Side-chain swaps in a minibinder against a Kribbella beta-ketoacyl synthase N-terminal domain-containing protein

Target sequence: MKTLAEGRWDGGEPPGVPGFVGSAFNPMVVAAAERCLNQVETEALTGIVLVGDGDRVSAEHVEQAVAEGKRIGPLYFFQSVPNSIAGWIAAKWELRGPVVCVTEGGLEEAALLLDDGDAERVLIVEVDADHAFARMVSGDPV

Starting binder: MSLEEEVRKIVESGDYEALKELIEKAQRANRKYEPIEIDPEKLIAALKQIKDPEEEEIAIRQLVNYLRSLLGREER

Predicted complex (target, then binder):
Amino acid sequence: MKTLAEGRWDGGEPPGVPGFVGSAFNPMVVAAAERCLNQVETEALTGIVLVGDGDRVSAEHVEQAVAEGKRIGPLYFFQSVPNSIAGWIAAKWELRGPVVCVTEGGLEEAALLLDDGDAERVLIVEVDADHAFARMVSGDPV
Amino acid sequence: MSLEEEVRKIVESGDYEALKELIEKAQRANRKYEPIEIDPEKLIAALKQIKDPEEEEIAIRQLVNYLRSLLGREER
Repeated sequence: MKTLAEGRWDGGEPPGVPGFVGSAFNPMVVAAAERCLNQVETEALTGIVLVGDGDRVSAEHVEQAVAEGKRIGPLYFFQSVPNSIAGWIAAKWELRGPVVCVTEGGLEEAALLLDDGDAERVLIVEVDADHAFARMVSGDPV
Repeated sequence: MSLEEEVRKIVESGDYEALKELIEKAQRANRKYEPIEIDPEKLIAALKQIKDPEEEEIAIRQLVNYLRSLLGREER
């Protein structure tokens, strides 16, 4: 497995992403991913592995609204699903590989995608409360 | 018809059983990788609460993005 590029977001308010509001989680994913993706040529068979606990701020907002019988801010619900931001990235950069969302073991999941031939490259994005780190990886050289 | 056009048509017609089936089909297609999944009925319930056309447009795009991420494997 070979690292082709890296991108990092190390705190501060990331640029907003259309359709994602109220939480820094999804904007941090995009900020790190963009910095990584801008360093490489587009490869259509690129998978995405998101690593972390998801957008807990959005998820908690939805849970509270449901418990109180109040109107759900619909964007909070959809953005709490990690695949939503992965799909946004995939559409913008025309990535058509598989998407996997895990709490840990991002390198292991990327290796499986590469070894199975389901992806030629994998964008791994690790996210926590204040940081996001993106890495583009490929299989060993032929 | 694109996936986006299909989703928009289903939502406009209010055929939420068809939407549930589409979501479930996409989730089955992605099962190999053990993704984080959500209950399709919760997604649909959230969508049904939207009254503002601008918010509905954003939610539809997010739903399409979610489905595309699950179904992208079929384009390999």

All structures and outcomes here were computed by a model, and none was measured in an experiment.

Step 1. Lys42→Gly/Ala59→Lys was predicted to bind more weakly than the starting design. Binder Lys42, in helix 3, had only brushed target Phe77, while Ala59, in helix 4, had sat against target Phe78. The variant had no reliable placement. Glycine may have loosened the helix, or lysine may have crowded the aromatic ring.

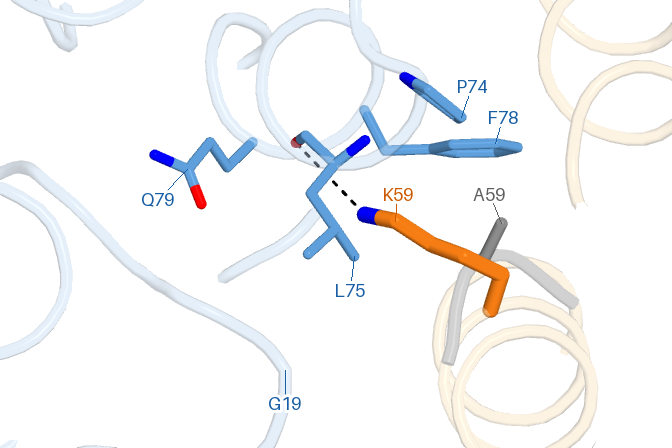
Ala59→Lys near target Leu75 and Phe78, with the old side chain gray, the new one orange and target residues blue. In every panel, a dashed line is a polar contact in that particular model; the discussion ignores those that don't recur across predictions.

Step 2. Lys32→Leu left predicted binding about the same. This binder loop residue traded salt bridges to target Asp116 and Asp118 for nonpolar contact with Val100. The binder shifted, gaining packing through Ile36 and Ile38 while its Tyr33 lost hold of target Pro98, Leu113 and Asp118. Gains and losses may have cancelled, and the starting design remained the current lead.

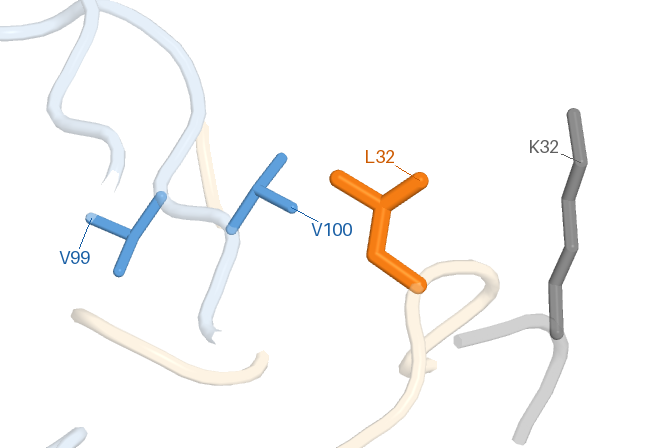
Lys32→Leu by target Val99 and Val100, with the old binder overlaid on the new pose.

Step 3. With Tyr33→Val/Leu43→Ala, the binder was about as likely to bind, by the model, and neither swap was kept. The loop tyrosine had touched target Pro98, Val100 and Leu113 and hydrogen-bonded to Asp118; valine merely grazed Cys101. In helix 3, alanine still reached target Phe77 and Phe78. New packing from binder Pro35 onto target Cys101 and Val102 perhaps compensated for the missing ring.

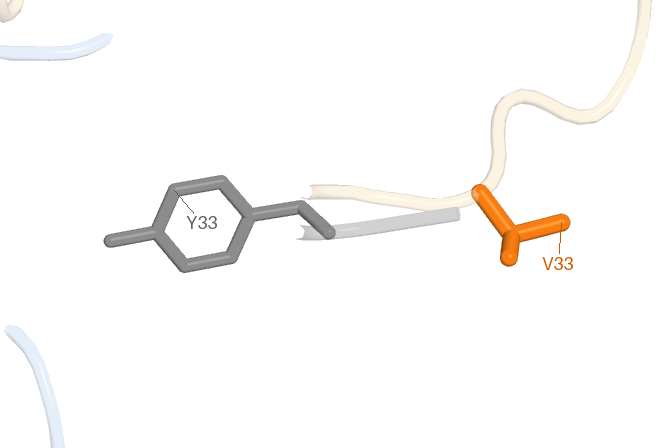
Tyr33→Val, with the old binder overlaid on the new pose.

Step 4. Lys42→Leu/Glu55→Asp made no real difference to predicted binding and was set aside. Leucine rested on target Phe77 more fully than lysine had, as suits a nonpolar side chain. In helix 4, the shorter aspartate gave up glutamate's faint contact with target Leu75. Elsewhere, the salt bridge from binder Glu75 to target Arg96 disappeared.

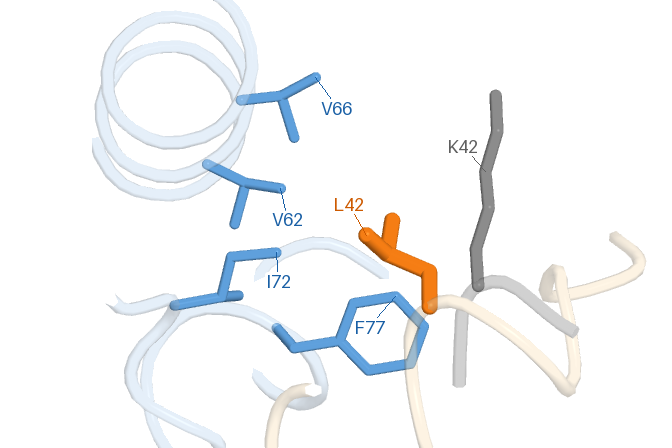
Lys42→Leu near target Val66, Ile72 and Phe77.

Step 5. Glu55→Trp/Arg76→Pro was less likely to bind than the current lead, by the model. Glu55 had been on the fringe of the interface, and Arg76, at the binder's C-terminus, had no lasting target contact. The model could not dock the variant convincingly, and those sparse starting contacts did not explain why.

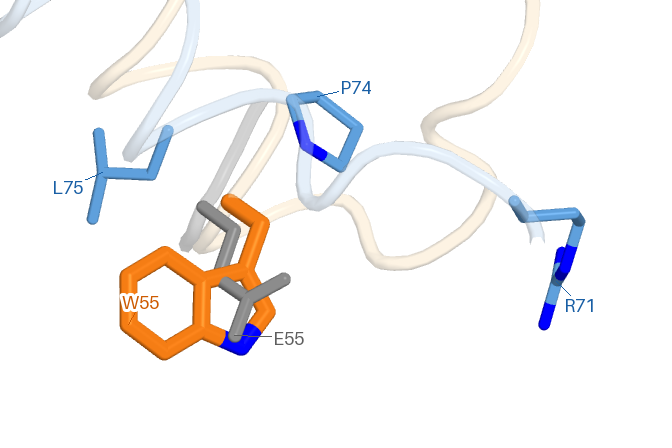
Glu55→Trp near target Arg71, Pro74 and Leu75.

Step 6. Ala46→Arg was predicted to weaken binding. The helix 3 alanine had lain against target Phe77, and with arginine there the binder's placement became uncertain. Since this swap came alone, it suggested that a long, charged side chain fitted poorly where the helix approached the target's nonpolar surface.

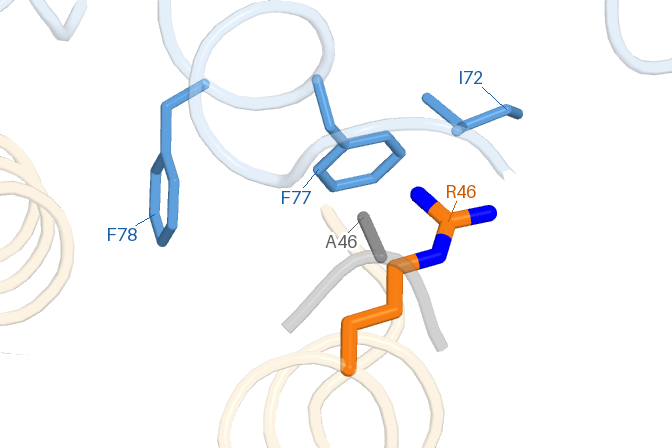
Ala46→Arg beside target Ile72, Phe77 and Phe78.

Step 7. For Lys42→Arg/Gln62→Arg, the prediction was weaker binding. Binder Gln62, in helix 4, had hydrogen-bonded to the backbone of target Gly19 while leaning on Phe78. No dependable complex emerged. Arginine may have been too long for that dual role, although the swap at 42 could also have contributed.

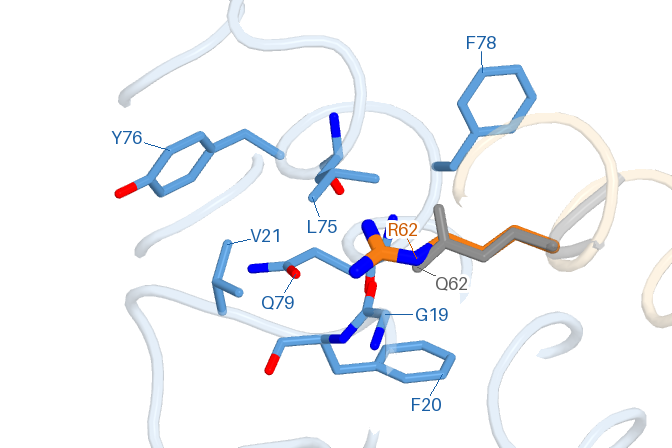
Gln62→Arg near target Gly19, Phe20 and Phe78, with the variant overlaid on the earlier pose.

Step 8. Glu55→Lys made the binder less likely to bind, by the model. Glutamate had only skimmed target Leu75, yet reversing its charge left no trustworthy binding mode. Target Arg71 lay nearby, so repulsion between positive charges was a plausible cause. That would fit with the tolerance of aspartate in step 4.

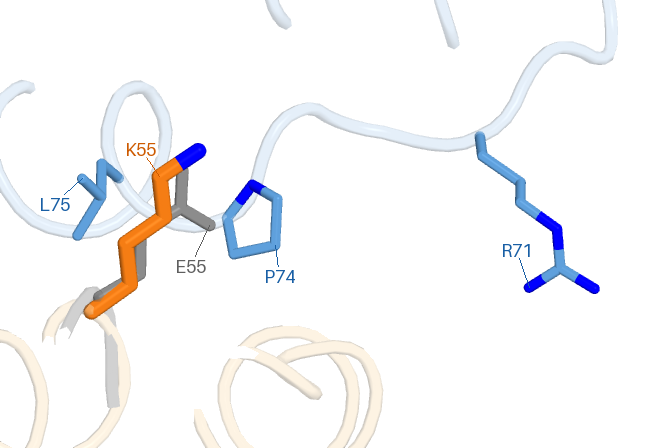
Glu55→Lys near target Arg71, Pro74 and Leu75.

Step 9. Leu63→Trp/Asn65→Val was predicted to bind more weakly. Both sites were in binder helix 4, where Leu63 had touched target Phe78 and Asn65 had lain over Gly87 and Trp88. The variant could not be placed with confidence. Tryptophan may have overfilled its space, and beta-branched valine is a modest helix former, but the effects could not be separated.

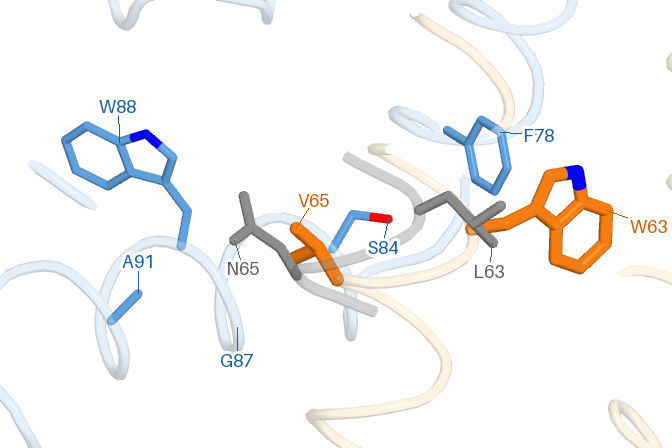
Leu63→Trp/Asn65→Val near target Phe78, Gly87 and Trp88.

Step 10. Lys42→Met/Gln62→Ile also came out less likely to bind, by the model, with no settled docking. Isoleucine's side chain could not supply glutamine's hydrogen bond to target Gly19. Together with step 7, this hinted that Gln62 mattered, though position 42 changed both times. The starting design was still the current lead.

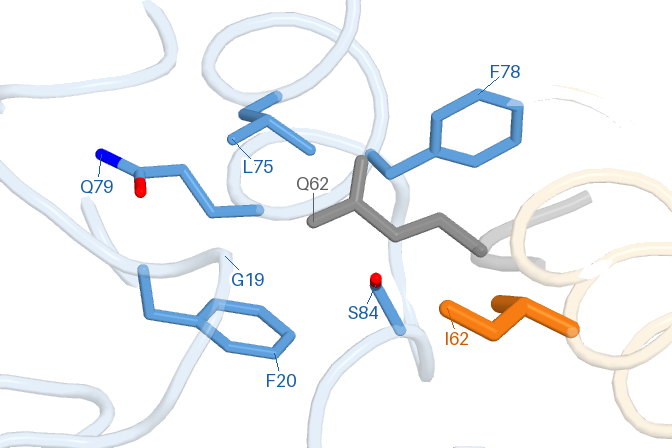
Gln62→Ile near target Gly19, Phe20 and Phe78.

Step 11. Glu34→Asn was predicted to bind far more tightly and became the current lead. The loop glutamate had hardly reached target Cys101. Asparagine, whose neutral amide both donates and accepts hydrogen bonds, bonded to target Asn83 and the Cys101 backbone. The binder shifted, and its Tyr33 formed a backbone-to-backbone hydrogen bond with Cys101 while leaving Pro98 and Leu113. The amide probably helped seat the loop along this target strand.

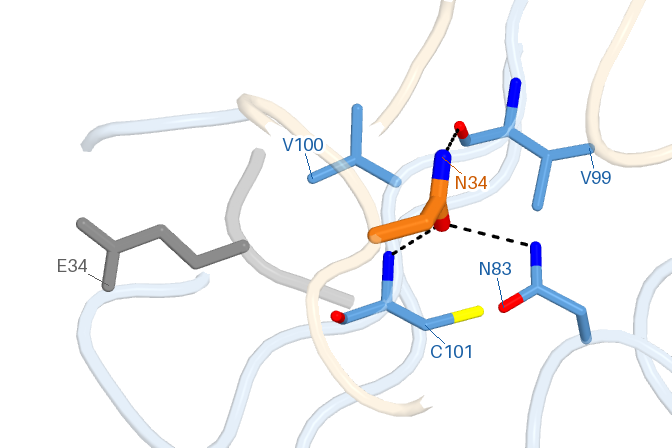
Glu34→Asn by target Asn83 and Cys101, with the old binder overlaid on the new pose.

Step 12. Lys32→Tyr/Ile36→Phe tightened predicted binding further and was carried forward. Binder Lys32 had by then no stable partner; tyrosine covered target Pro98, Val100 and Leu113 and hydrogen-bonded to Asp118, much as Tyr33 originally had. Phenylalanine kept isoleucine's contacts with target Val81 and Pro82 and extended to Asp53, Cys101, Val102 and Thr103. Binder Arg31 gained a salt bridge to Asp118. Together, these gains apparently outweighed losing the loop's hydrogen bonds to the Cys101 backbone.

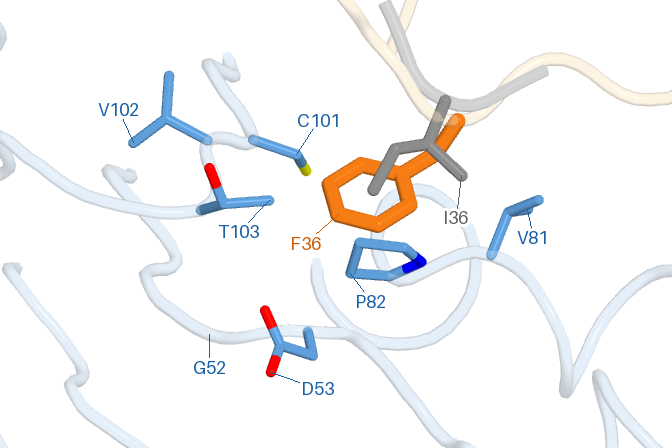
Ile36→Phe among target Val81, Pro82, Cys101 and Thr103.

Step 13. Arg31→His/Phe36→Ala was predicted to bind more weakly than the current lead. Histidine lost the salt bridge to target Asp118, and alanine kept only a glancing contact with Val81 where the ring had spread widely. Binder Tyr33 regained its backbone bond to target Cys101, but that was evidently not enough. Either loss could have driven the decline.

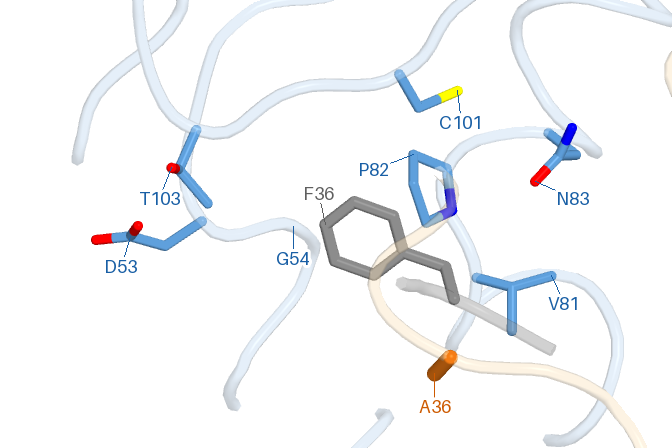
Phe36→Ala near target Val81, Pro82 and Cys101.

Step 14. With Leu43→Asn/Ala46→Gly, predicted binding was far weaker. Asparagine still met target Phe78 but lost Phe77, while glycine left Phe77 and scarcely reached Pro74. Binder Ile38 came off Phe77 too. The likely problem was stripping nonpolar cover from that ring, perhaps compounded by glycine destabilizing helix 3.

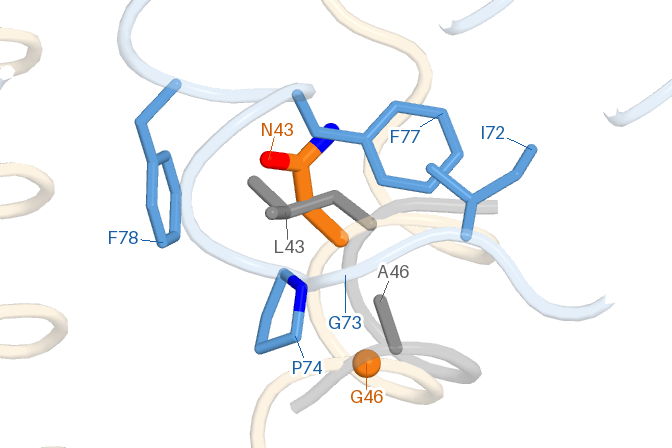
Leu43→Asn/Ala46→Gly facing target Pro74, Phe77 and Phe78.

Step 15. Arg73→Gln left the binder about as likely to bind, by the model, and was not adopted. The arginine, in the binder's tail, had formed a salt bridge with target Asp118; glutamine only brushed Leu45, Arg96 and Gly97. That bridge seemed dispensable, possibly because binder Arg31 and Tyr32 already engaged the same aspartate.

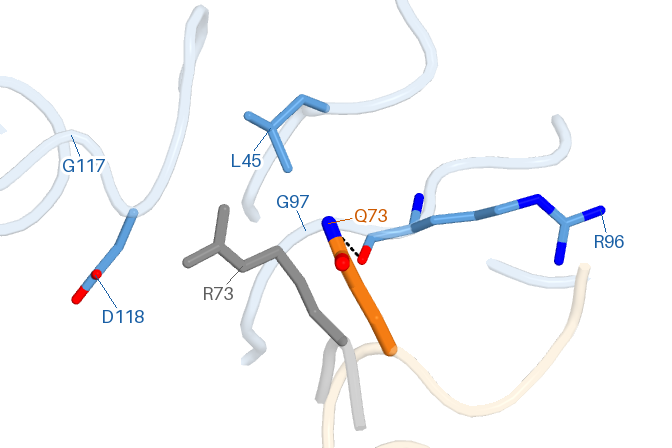
Arg73→Gln near target Arg96, Gly97 and Asp118.

Step 16. Leu43→Ala/Ile58→Leu was predicted to bind more tightly and became the current lead. Alanine retained contact with target Phe77 and Phe78, while Leu58, in helix 4, added Gly19 to the existing Leu75 contact. Binder Lys42 and Ala46 reached target Ile72, and Leu47 reached Phe78, though Ala46 left Phe77. The smaller residue may have let helix 3 settle differently, but neither swap was tested alone, and Ala43 had brought no net gain alongside Val33 in step 3.

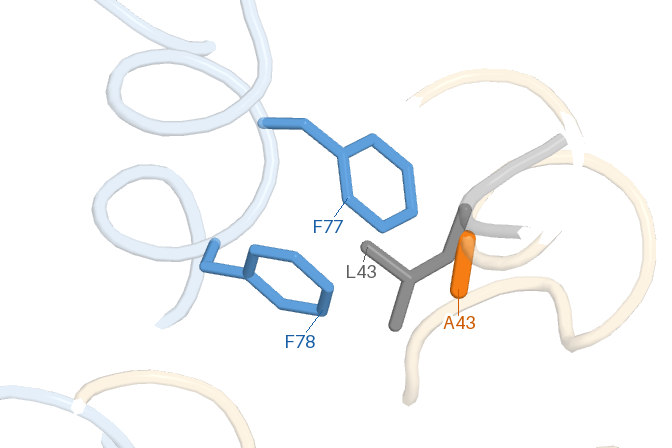
Leu43→Ala against target Phe77 and Phe78.

Step 17. Asp39→Trp/Arg68→Val was less likely to bind, by the model. In the loop before helix 3, tryptophan only grazed target Phe77, just as aspartate had. In helix 4, valine lost arginine's light contact with target Ala91. Binder Phe36 also left target Val81, and Lys42 left Val66 and Ile72, so the cost may have been indirect.

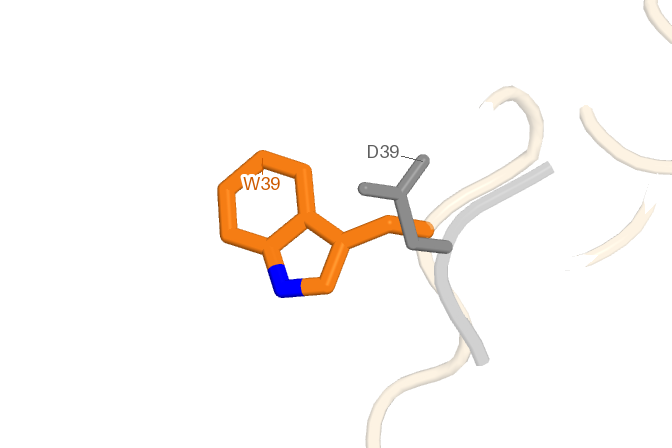
Asp39→Trp on the binder.

Step 18. Phe36→Tyr weakened predicted binding. The added hydroxyl came with a hydrogen bond to the backbone of target Gly52, and the ring stayed on Val81, Pro82 and Cys101, but it lost Asp53, Val102 and Thr103. Accommodating the polar group probably displaced the ring, and the new bond did not appear to repay the lost packing.

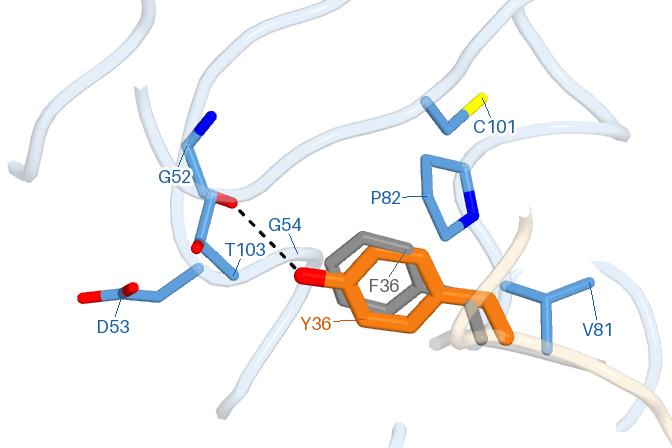
Phe36→Tyr near target Gly52, Val81, Pro82 and Cys101.

Step 19. Asn65→Phe left predicted binding essentially unchanged and was not kept. The ring preserved asparagine's contacts with target Gly87 and Trp88 and added Ser84 and Ala91, while binder Lys42 lost target Ile72. This site on helix 4 evidently had room for an aromatic group, but the broader contact brought no net benefit.

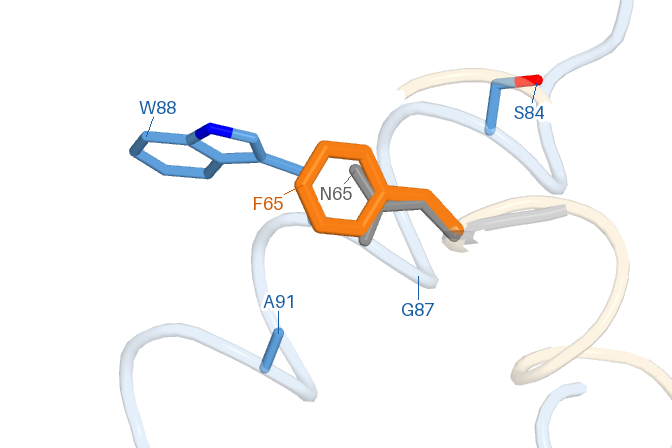
Asn65→Phe over target Ser84, Gly87, Trp88 and Ala91.

The best design overall came from step 16 and carried Lys32→Tyr/Glu34→Asn/Ile36→Phe/Leu43→Ala/Ile58→Leu. It was predicted to bind far more tightly than the starting design, with a confidently modelled interface.

Final binder: MSLEEEVRKIVESGDYEALKELIEKAQRANRYYNPFEIDPEKAIAALKQIKDPEEEELAIRQLVNYLRSLLGREER

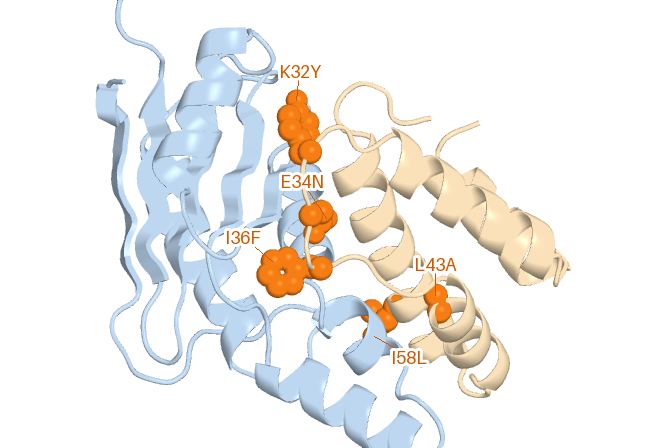
The final complex, with the target pale blue, the binder pale orange and side chains that differ from the start as orange spheres.

Along the target's strands, the predictions favored a binder loop with a neutral amide at 34, hydrogen-bonded to target Asn83, which was the clearest gain from a lone swap. They also favored phenylalanine at 36, spread from target Val81 and Pro82 to Thr103. Tyrosine at 32 covered target Pro98, Val100 and Leu113 and shared Asp118 with binder Arg31.

Around target Pro74, Leu75, Phe77 and Phe78, they favored nonpolar binder side chains: small alanines at 43 and 46, supported by Ile38, Leu47, Ile50, Leu58 and Leu63. Binder Gln62 supplied a hydrogen bond to the target's Gly19 backbone, and Glu55 formed a salt bridge with target Arg71 in the final model.

The predictions argued most directly against arginine at 46, lysine at 55 and tyrosine at 36. Paired swaps also counselled against replacing Gln62, shrinking Phe36, or combining a polar residue at 43 with glycine at 46. Extra bulk at 65 and a salt bridge from 73 made little modelled difference.